This nanobody covers a largely helical face of its target, a DUF4325 domain-containing protein from the gut bacterium Anaerostipes hadrus. That face is mixed: greasy patches lie beside asparagines and one prominent arginine. All the structures here are computed, and every gain or loss in binding is a model's estimate, not a measurement.

Target sequence: MMIQLKSFTKDAASRTKGLQLKTKLEHAIKEERNISVDFDGIDKFASPFFNNSFSALGIQYGFGTIEKIELLNISDNGKLVFDSSIENAKFLTMVKKSPLPL

Starting nanobody: EVQLVESGGGLVQPGGSLRLSCAASGFTDDNAIMSWVRQAPGKGLEWVSYIFELTGFTNYADSVKGRFTISRDNSKNTLYLQMNSLRAEDTASYYCARVSMDDLYNIVWGQGTLVTVSS

Computed backbone of the complex, before any changes:
């Protein structure tokens, strides 16, 4: 299964487009195990896109499922934004054994 | 001005029940994760349960599954935690937390409400 981002968005930067990708990925996860996302033609990246797609699904279904998704043609900057989104989402689900200052 | 205010804590006997509330105000978006997090005396934080505001999807820590239920009343902007079959090890300060899906590293915390489970 390949999802071409350029078929429905000009960038990987907004909440709205992130939620659209989330819907496509969720459908594909339920039907298939081999998913790729093609970033060809996408030059702008921001965390709300990844937070509302890959990271939201990681929180819902576990990050093991999300890590199996192949990212094609993503720039170095896009990969950094993706990785940061995933790390933040993992941290939210893994808080343990540290007192918080109040 | 954003704010989370917890209530409903108190002293309860083992096997008893409590319902915690978290009133949310000042938030301008509806796309966040709301959570209950607890801290037992002298221990670190433990995530108890999550709910996604948009979809209502929920999850629970293994230690509370089957006993605790998270829910949200969208019309009142209020998060709940129904706690049944309480045990001594559930004794903790319970915190409400909210994080927007637009900014996952900015967590807003409430002040907490104390739950004591003791005979």

Numbering runs straight along each chain. In the starting model, the binder's CDR1 reaches the target's R15 and N52. CDR2 lies over A56, I59, Q60 and T93, and CDR3 runs along N51, N88, A89 and L92. Each variant below is built on the template, meaning the best design so far.

## Variant 1: D102F

Problem: If D102F were made in CDR3, would you call the result a stronger or weaker binder?

Solution: Weaker, the model predicts, so the template stays. D102 sits near the target's R15, S47, P48, N51 and N52 with only light contact. F102 touches more, packing against R15 and P48 while its backbone hydrogen-bonds to N51, but Y50 loses its packing on T93. A likely reason is that phenylalanine gives up a negative charge close to a positive arginine.

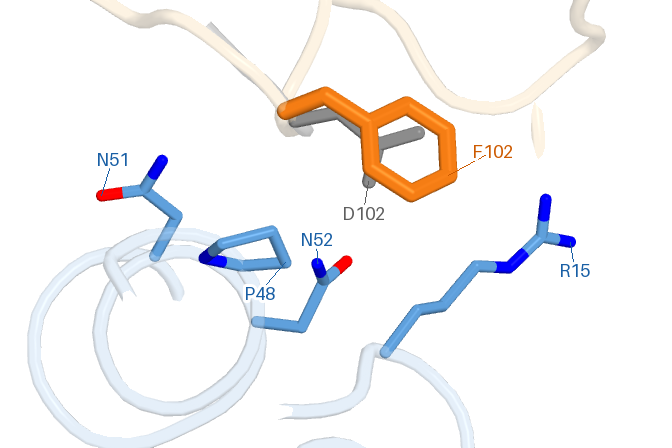
D102F in close-up, with the old side chain in gray, the new one in orange and the target's R15, P48, N51 and N52 in blue. Dashes in these pictures mark polar contacts in a single prediction; the text counts only contacts that most of the models share.

## Variant 2: M101L

Problem: I'm planning to introduce M101L, next door in CDR3. What happens to binding?

Solution: Predicted binding decreases, and the replacement is dropped. M101 packs against the target's N51 and A56, and its backbone hydrogen-bonds to N51 and N52. L101 keeps only the backbone bond to N51. The binder shifts, gaining a Y105 hydrogen bond to N88 and W109 packing on P99, but losing Y50's packing on T93. Leucine's shorter reach may not fill methionine's place.

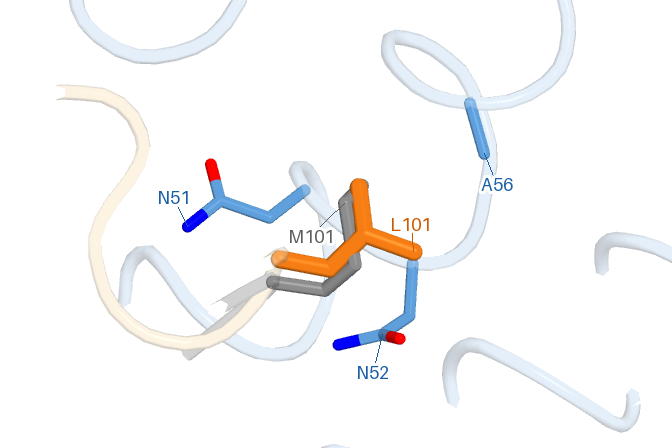
M101L in close-up, with the target's N51, N52 and A56.

## Variant 3: D102W

Problem: Suppose D102W were present. Would this binder become a poorer binder of the target?

Solution: Yes, a much poorer one by prediction, and the template is unchanged. D102 lies lightly against the target's R15, P48 and the neighboring asparagines. With W102 the model finds no placement it trusts, so there are no new contacts to interpret. Tryptophan is both uncharged and far bulkier than aspartate, and either property could be the trouble beside R15.

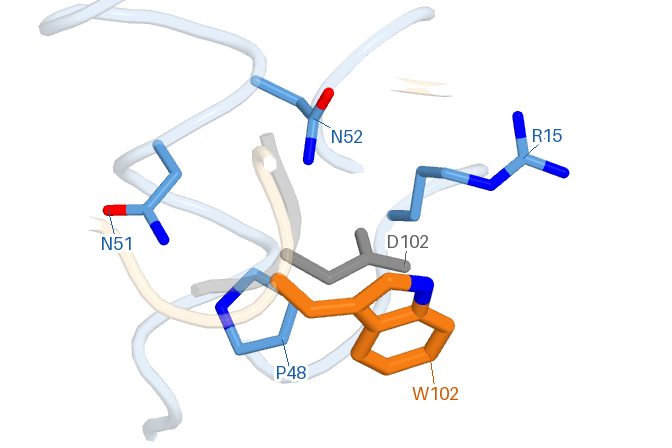
D102W in close-up, with the target's R15, P48, N51 and N52.

## Variant 4: F57L

Problem: Describe the change in predicted affinity resulting from F57L, in CDR2.

Solution: Predicted affinity falls, so F57 stays in the template. F57 packs against the target's Q60, whereas L57 only grazes it. Other contacts go too: Y50 with T93, F52 with Q60, and Y105 with N88. The one gain is a backbone-to-backbone hydrogen bond between L45 and the target's K96. The smaller, non-aromatic side chain probably covers Q60 less well.

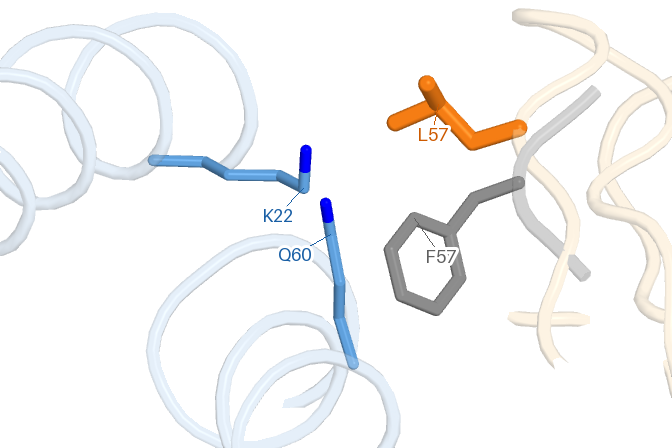
F57L in close-up, with the target's K22 and Q60.

## Variant 5: N31D + F52R + F57L

Problem: If N31D, in CDR1, were made together with F52R and F57L in CDR2, would you call the result a stronger or weaker binder?

Solution: Much weaker, in the model's estimate, and none of the three is kept. In the template, N31 packs on the target's R15 and hydrogen-bonds to N52, F52 covers A56, I59 and Q60, and F57 packs on Q60. The variant has no dependable pose to compare. F52R puts a charge where a greasy ring met A56 and I59, a plausible problem, but the three effects can't be separated.

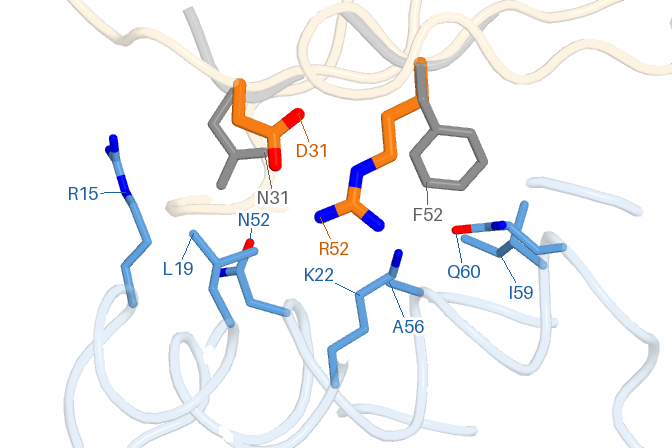
N31D and F52R laid onto the earlier design's pose, with the target's R15, L19, K22, N52, A56, I59 and Q60.

## Variant 6: D30E

Problem: I'm planning to introduce D30E, in CDR1. What happens to binding?

Solution: Binding stays put, according to the prediction, and the template keeps D30. The aspartate only brushes the target's R15, and E30 makes no lasting contact at all. Y50 also loses its packing on T93. Since the charge is unchanged and the original contact was slight, little was probably at stake here.

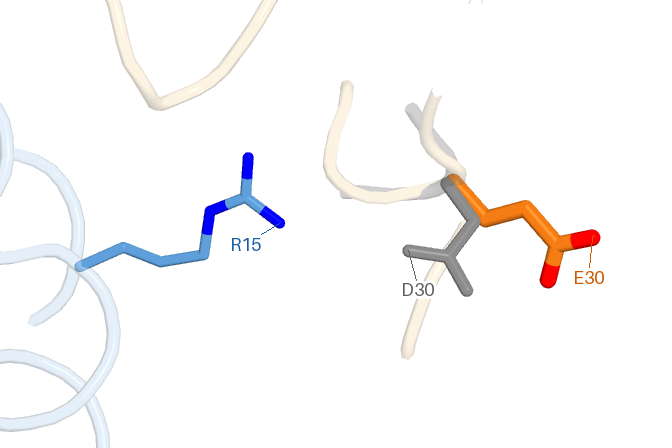
D30E in close-up, with the target's R15.

## Variant 7: D102S

Problem: Suppose D102S were present in CDR3. Would this binder become a poorer binder of the target?

Solution: Yes, a far poorer one by prediction, and D102 remains. The aspartate lies close to the target's R15, S47, P48, N51 and N52. S102 yields no reliable pose, so its contacts can't be read. Serine is small and polar, so bulk is not the issue; the missing negative charge near R15 is the likelier one.

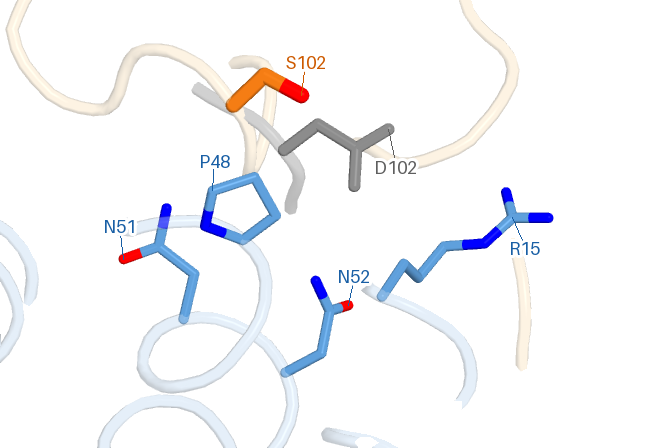
D102S in close-up, with the target's R15, P48, N51 and N52.

## Variant 8: L104F

Problem: Describe the change in predicted affinity resulting from L104F, in CDR3.

Solution: Predicted affinity rises, and F104 is carried forward in a new template. L104 already packs against the target's N51, N88, A89 and L92. F104 keeps all four and adds S55, while Y105 gains a hydrogen bond to N88. The larger, flat ring probably fills this mostly greasy spot more completely.

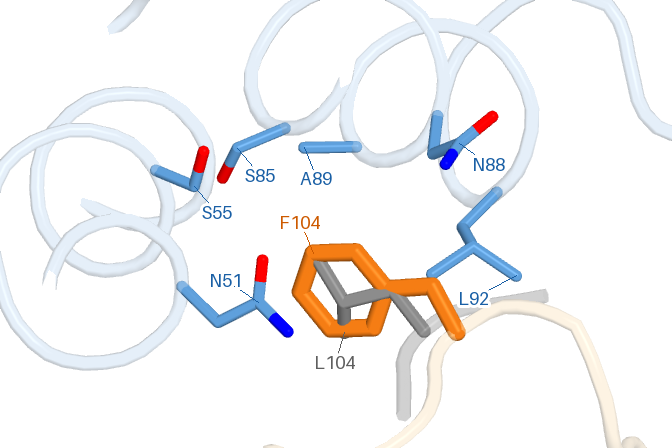
L104F in close-up, with the target's N51, S55, S85, N88, A89 and L92.

## Variant 9: N31G

Problem: If N31G were made in CDR1 of the new template, would you call the result a stronger or weaker binder?

Solution: Weaker, the model predicts, so N31 stays. The asparagine packs on the target's R15 and hydrogen-bonds to N52; G31 merely grazes N52. The binder shifts and M101 picks up packing on N52, which doesn't make up the difference. Glycine has no side chain with which to replace either lost contact.

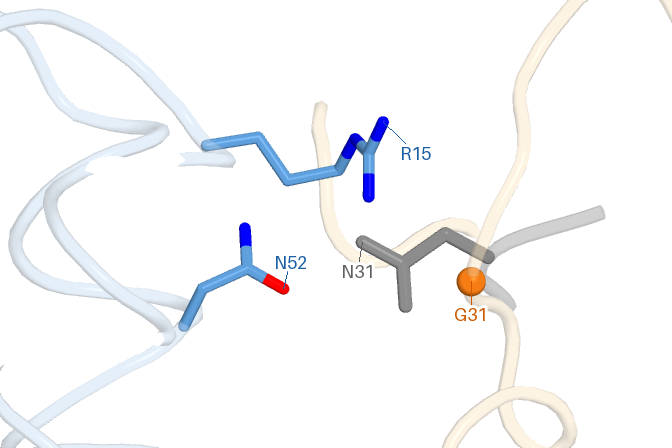
N31G in close-up, with the target's R15 and N52.

## Variant 10: F52M + D102F + Y105L

Problem: I'm planning to introduce F52M in CDR2 with D102F and Y105L in CDR3. What happens to binding?

Solution: Binding is predicted to decrease, and the template stands. M52 still packs on the target's A56 and I59, as F52 did. D102, which now forms a salt bridge with R15, becomes a phenylalanine resting on P48. Y105 both packs on and hydrogen-bonds to N88, while L105 scarcely reaches it. N31 also loses its packing on R15. The lost polar contacts may matter most, though the replacements came together.

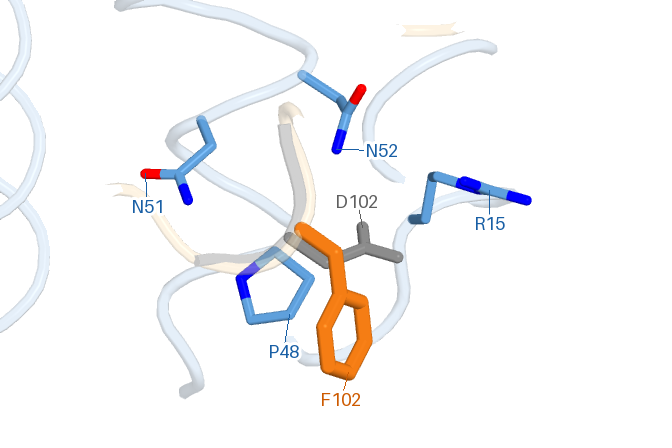
The D102F replacement in close-up, with the target's R15, P48, N51 and N52.

## Variant 11: N59L

Problem: Suppose N59L were present in CDR2. Would this binder become a poorer binder of the target?

Solution: No, about as good as before, by prediction; N59 is retained. The asparagine has no lasting contact with the target, while L59 packs on I59. M101 also gains packing on N52, but Y50 loses its hydrogen bond to the backbone of I59. The gains and the loss may roughly cancel.

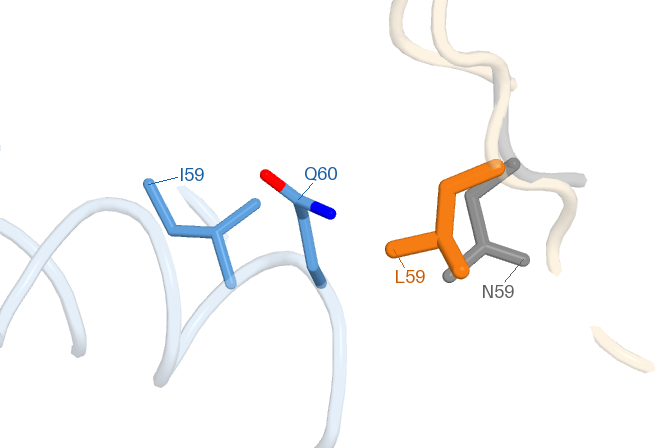
N59L in close-up, with the target's I59 and Q60.

## Variant 12: I33D + F57D + N59S

Problem: Describe the change in predicted affinity resulting from I33D, in CDR1, combined with F57D and N59S in CDR2.

Solution: Predicted affinity falls sharply, and all three are set aside. In the template, I33 lightly touches the target's I59, F57 packs on Q60, and N59 makes no steady contact. The model offers no trustworthy pose for the variant. Two greasy side chains have become negatively charged, which probably suits this part of the interface badly, but the combination can't say which one matters more.

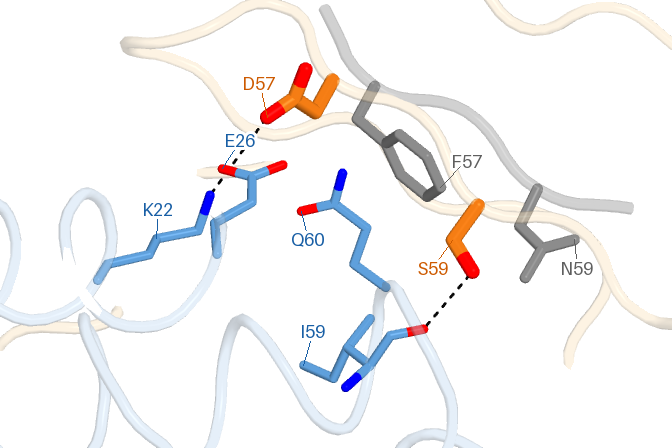
F57D and N59S in close-up, with the target's K22, E26, I59 and Q60.

## Variant 13: Y50I + N59D + F104Y

Problem: If Y50I and N59D in CDR2 were made along with F104Y in CDR3, would you call the result a stronger or weaker binder?

Solution: Much weaker, the model expects, so the template is kept. There, Y50 packs on the target's I59 and hydrogen-bonds to its backbone, N59 makes no steady contact, and F104 packs on N51, S55, N88, A89 and L92. The variant's pose is too uncertain to read. F104Y adds a polar hydroxyl to a tightly packed ring, one possible cause among three.

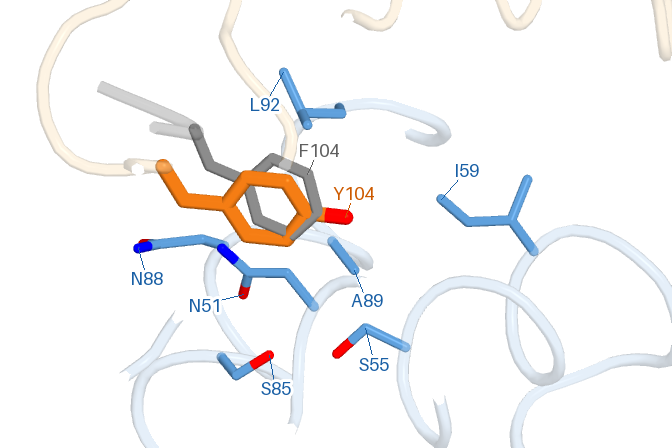
The F104Y replacement in close-up, with the target's N51, S55, I59, S85, N88, A89 and L92.

## Variant 14: Y50T + F52L + D102E

Problem: I'm planning to introduce Y50T and F52L in CDR2 with D102E in CDR3. What happens to binding?

Solution: Binding drops steeply in the prediction, and none of these is carried forward. Y50 packs on the target's I59 and bonds to its backbone, but T50 just skims T93. L52 holds I59 and loses A56. E102 packs on R15 without D102's salt bridge, and Y105 loses its hydrogen bond to N88. I33 gains packing on I59. Threonine's small size may leave a gap at position 50, though the blame can't be assigned.

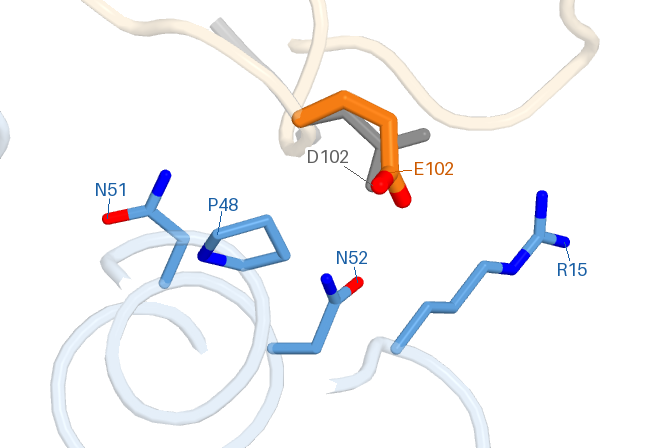
The D102E replacement in close-up, with the target's R15, P48, N51 and N52.

## Variant 15: Y105W

Problem: Suppose Y105W were present in CDR3. Would this binder become a poorer binder of the target?

Solution: Yes, a poorer one by prediction, and Y105 stays. The tyrosine packs on the target's N88 and hydrogen-bonds to it. W105 spreads over N88, A89 and L92, but the hydrogen bond is gone and I107 loses its packing on L92. Extra greasy contact apparently doesn't repay the lost polar one.

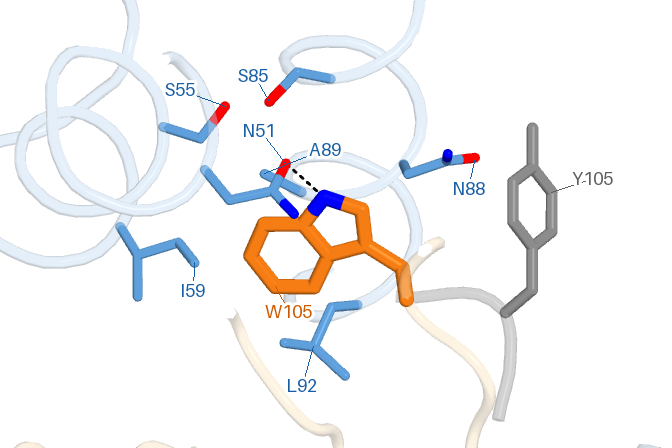
Y105W in close-up, with the target's N51, S55, I59, S85, N88, A89 and L92.

## Variant 16: F104Q

Problem: Describe the change in predicted affinity resulting from F104Q, in CDR3.

Solution: Predicted affinity falls a long way, and F104 remains. The phenylalanine packs on the target's N51, S55, N88, A89 and L92, while Q104 only brushes S47 and N88. Y105 loses its hydrogen bond to N88. Neighbors gain something: M101 packs on N51, D102 packs on R15, and D103's backbone bonds to N51. A polar, flexible side chain is probably a poor stand-in for a greasy ring.

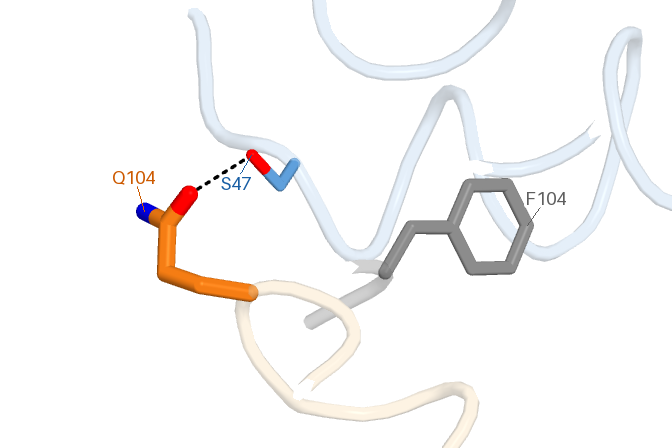
F104Q in close-up, with the old binder laid onto the new pose and the target's S47 shown.

## Variant 17: F52L + L54Q + T55S

Problem: If F52L, L54Q and T55S were made together in CDR2, would you call the result a stronger or weaker binder?

Solution: Stronger, the model predicts, and all three enter the template. L52 keeps F52's packing on the target's I59 but not on A56. Q54 only skims L19 and K22, where L54 packed on L19. S55 hydrogen-bonds to Q60, which T55 did not touch. The binder shifts: D29 forms a salt bridge with R15 and W47 packs on M94, while Y50 loses its bond to the I59 backbone. The new polar contacts may account for the gain, but no single replacement can claim it.

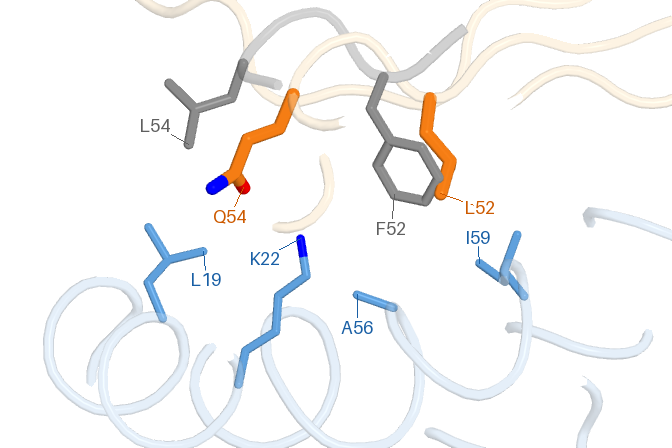
F52L and L54Q in close-up, with the target's L19, K22, A56 and I59.

## Variant 18: Y50F

Problem: I'm planning to introduce Y50F, in CDR2 of the updated template. What happens to binding?

Solution: Predicted binding increases, and F50 is carried forward. Y50 packs on the target's I59 and T93, and F50 does the same, while I33 gains packing on T93. The hydroxyl was no longer bonding to the target in this template, so removing it probably costs little and leaves a greasier surface.

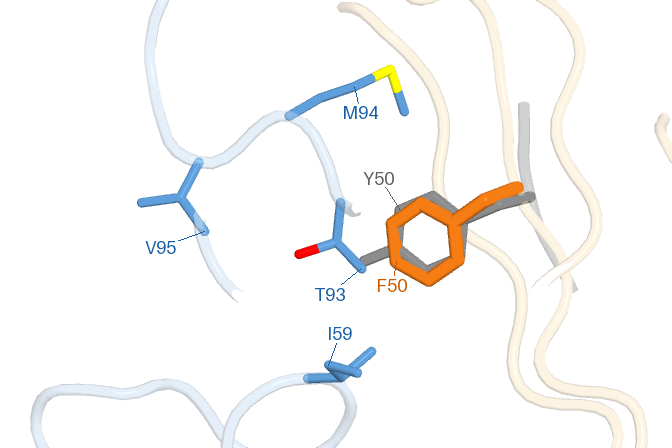
Y50F in close-up, with the target's I59, T93, M94 and V95.

## The final design

This last variant is the best of the run, with a large predicted improvement over the start. It carries Y50F, F52L, L54Q, T55S and L104F.

Final nanobody: EVQLVESGGGLVQPGGSLRLSCAASGFTDDNAIMSWVRQAPGKGLEWVSFILEQSGFTNYADSVKGRFTISRDNSKNTLYLQMNSLRAEDTASYYCARVSMDDFYNIVWGQGTLVTVSS

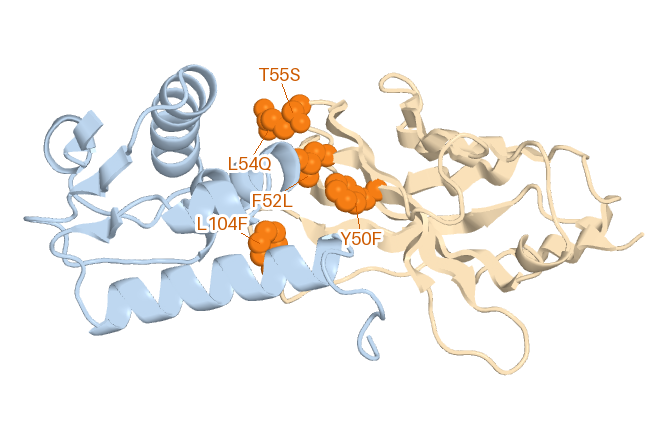
The whole final complex, with the target in pale blue, the binder in pale orange and the side chains that differ from the start as orange spheres.

## What this target wants from a binder

The predictions favor an aromatic, greasy side chain at position 104, against the target's N51, S55, N88, A89 and L92. Phenylalanine beats leucine there, and glutamine does badly. Position 50 also favors phenylalanine, over I59 and T93. At position 57, phenylalanine is preferred to leucine beside Q60.

Polar contacts need equal care. Position 102 favors aspartate facing R15: phenylalanine, tryptophan and serine all lose ground, while glutamate was tried only in company. Position 31 favors asparagine, which reaches N52, over glycine. Position 105 favors tyrosine, which both packs on and hydrogen-bonds to N88. Methionine at 101 outdoes leucine near N51, N52 and A56.

Leucine at 52, glutamine at 54 and serine at 55 work as a set, so their separate worth is unknown. Positions 30 and 59 look forgiving, at least to glutamate and leucine respectively.

What to avoid is trading D102's charge for bulk, or placing polar or charged groups where greasy side chains meet the target. The case is clearest for glutamine at 104; for charges at 33, 52 and 57 it is only suggestive, since those replacements were never tried alone.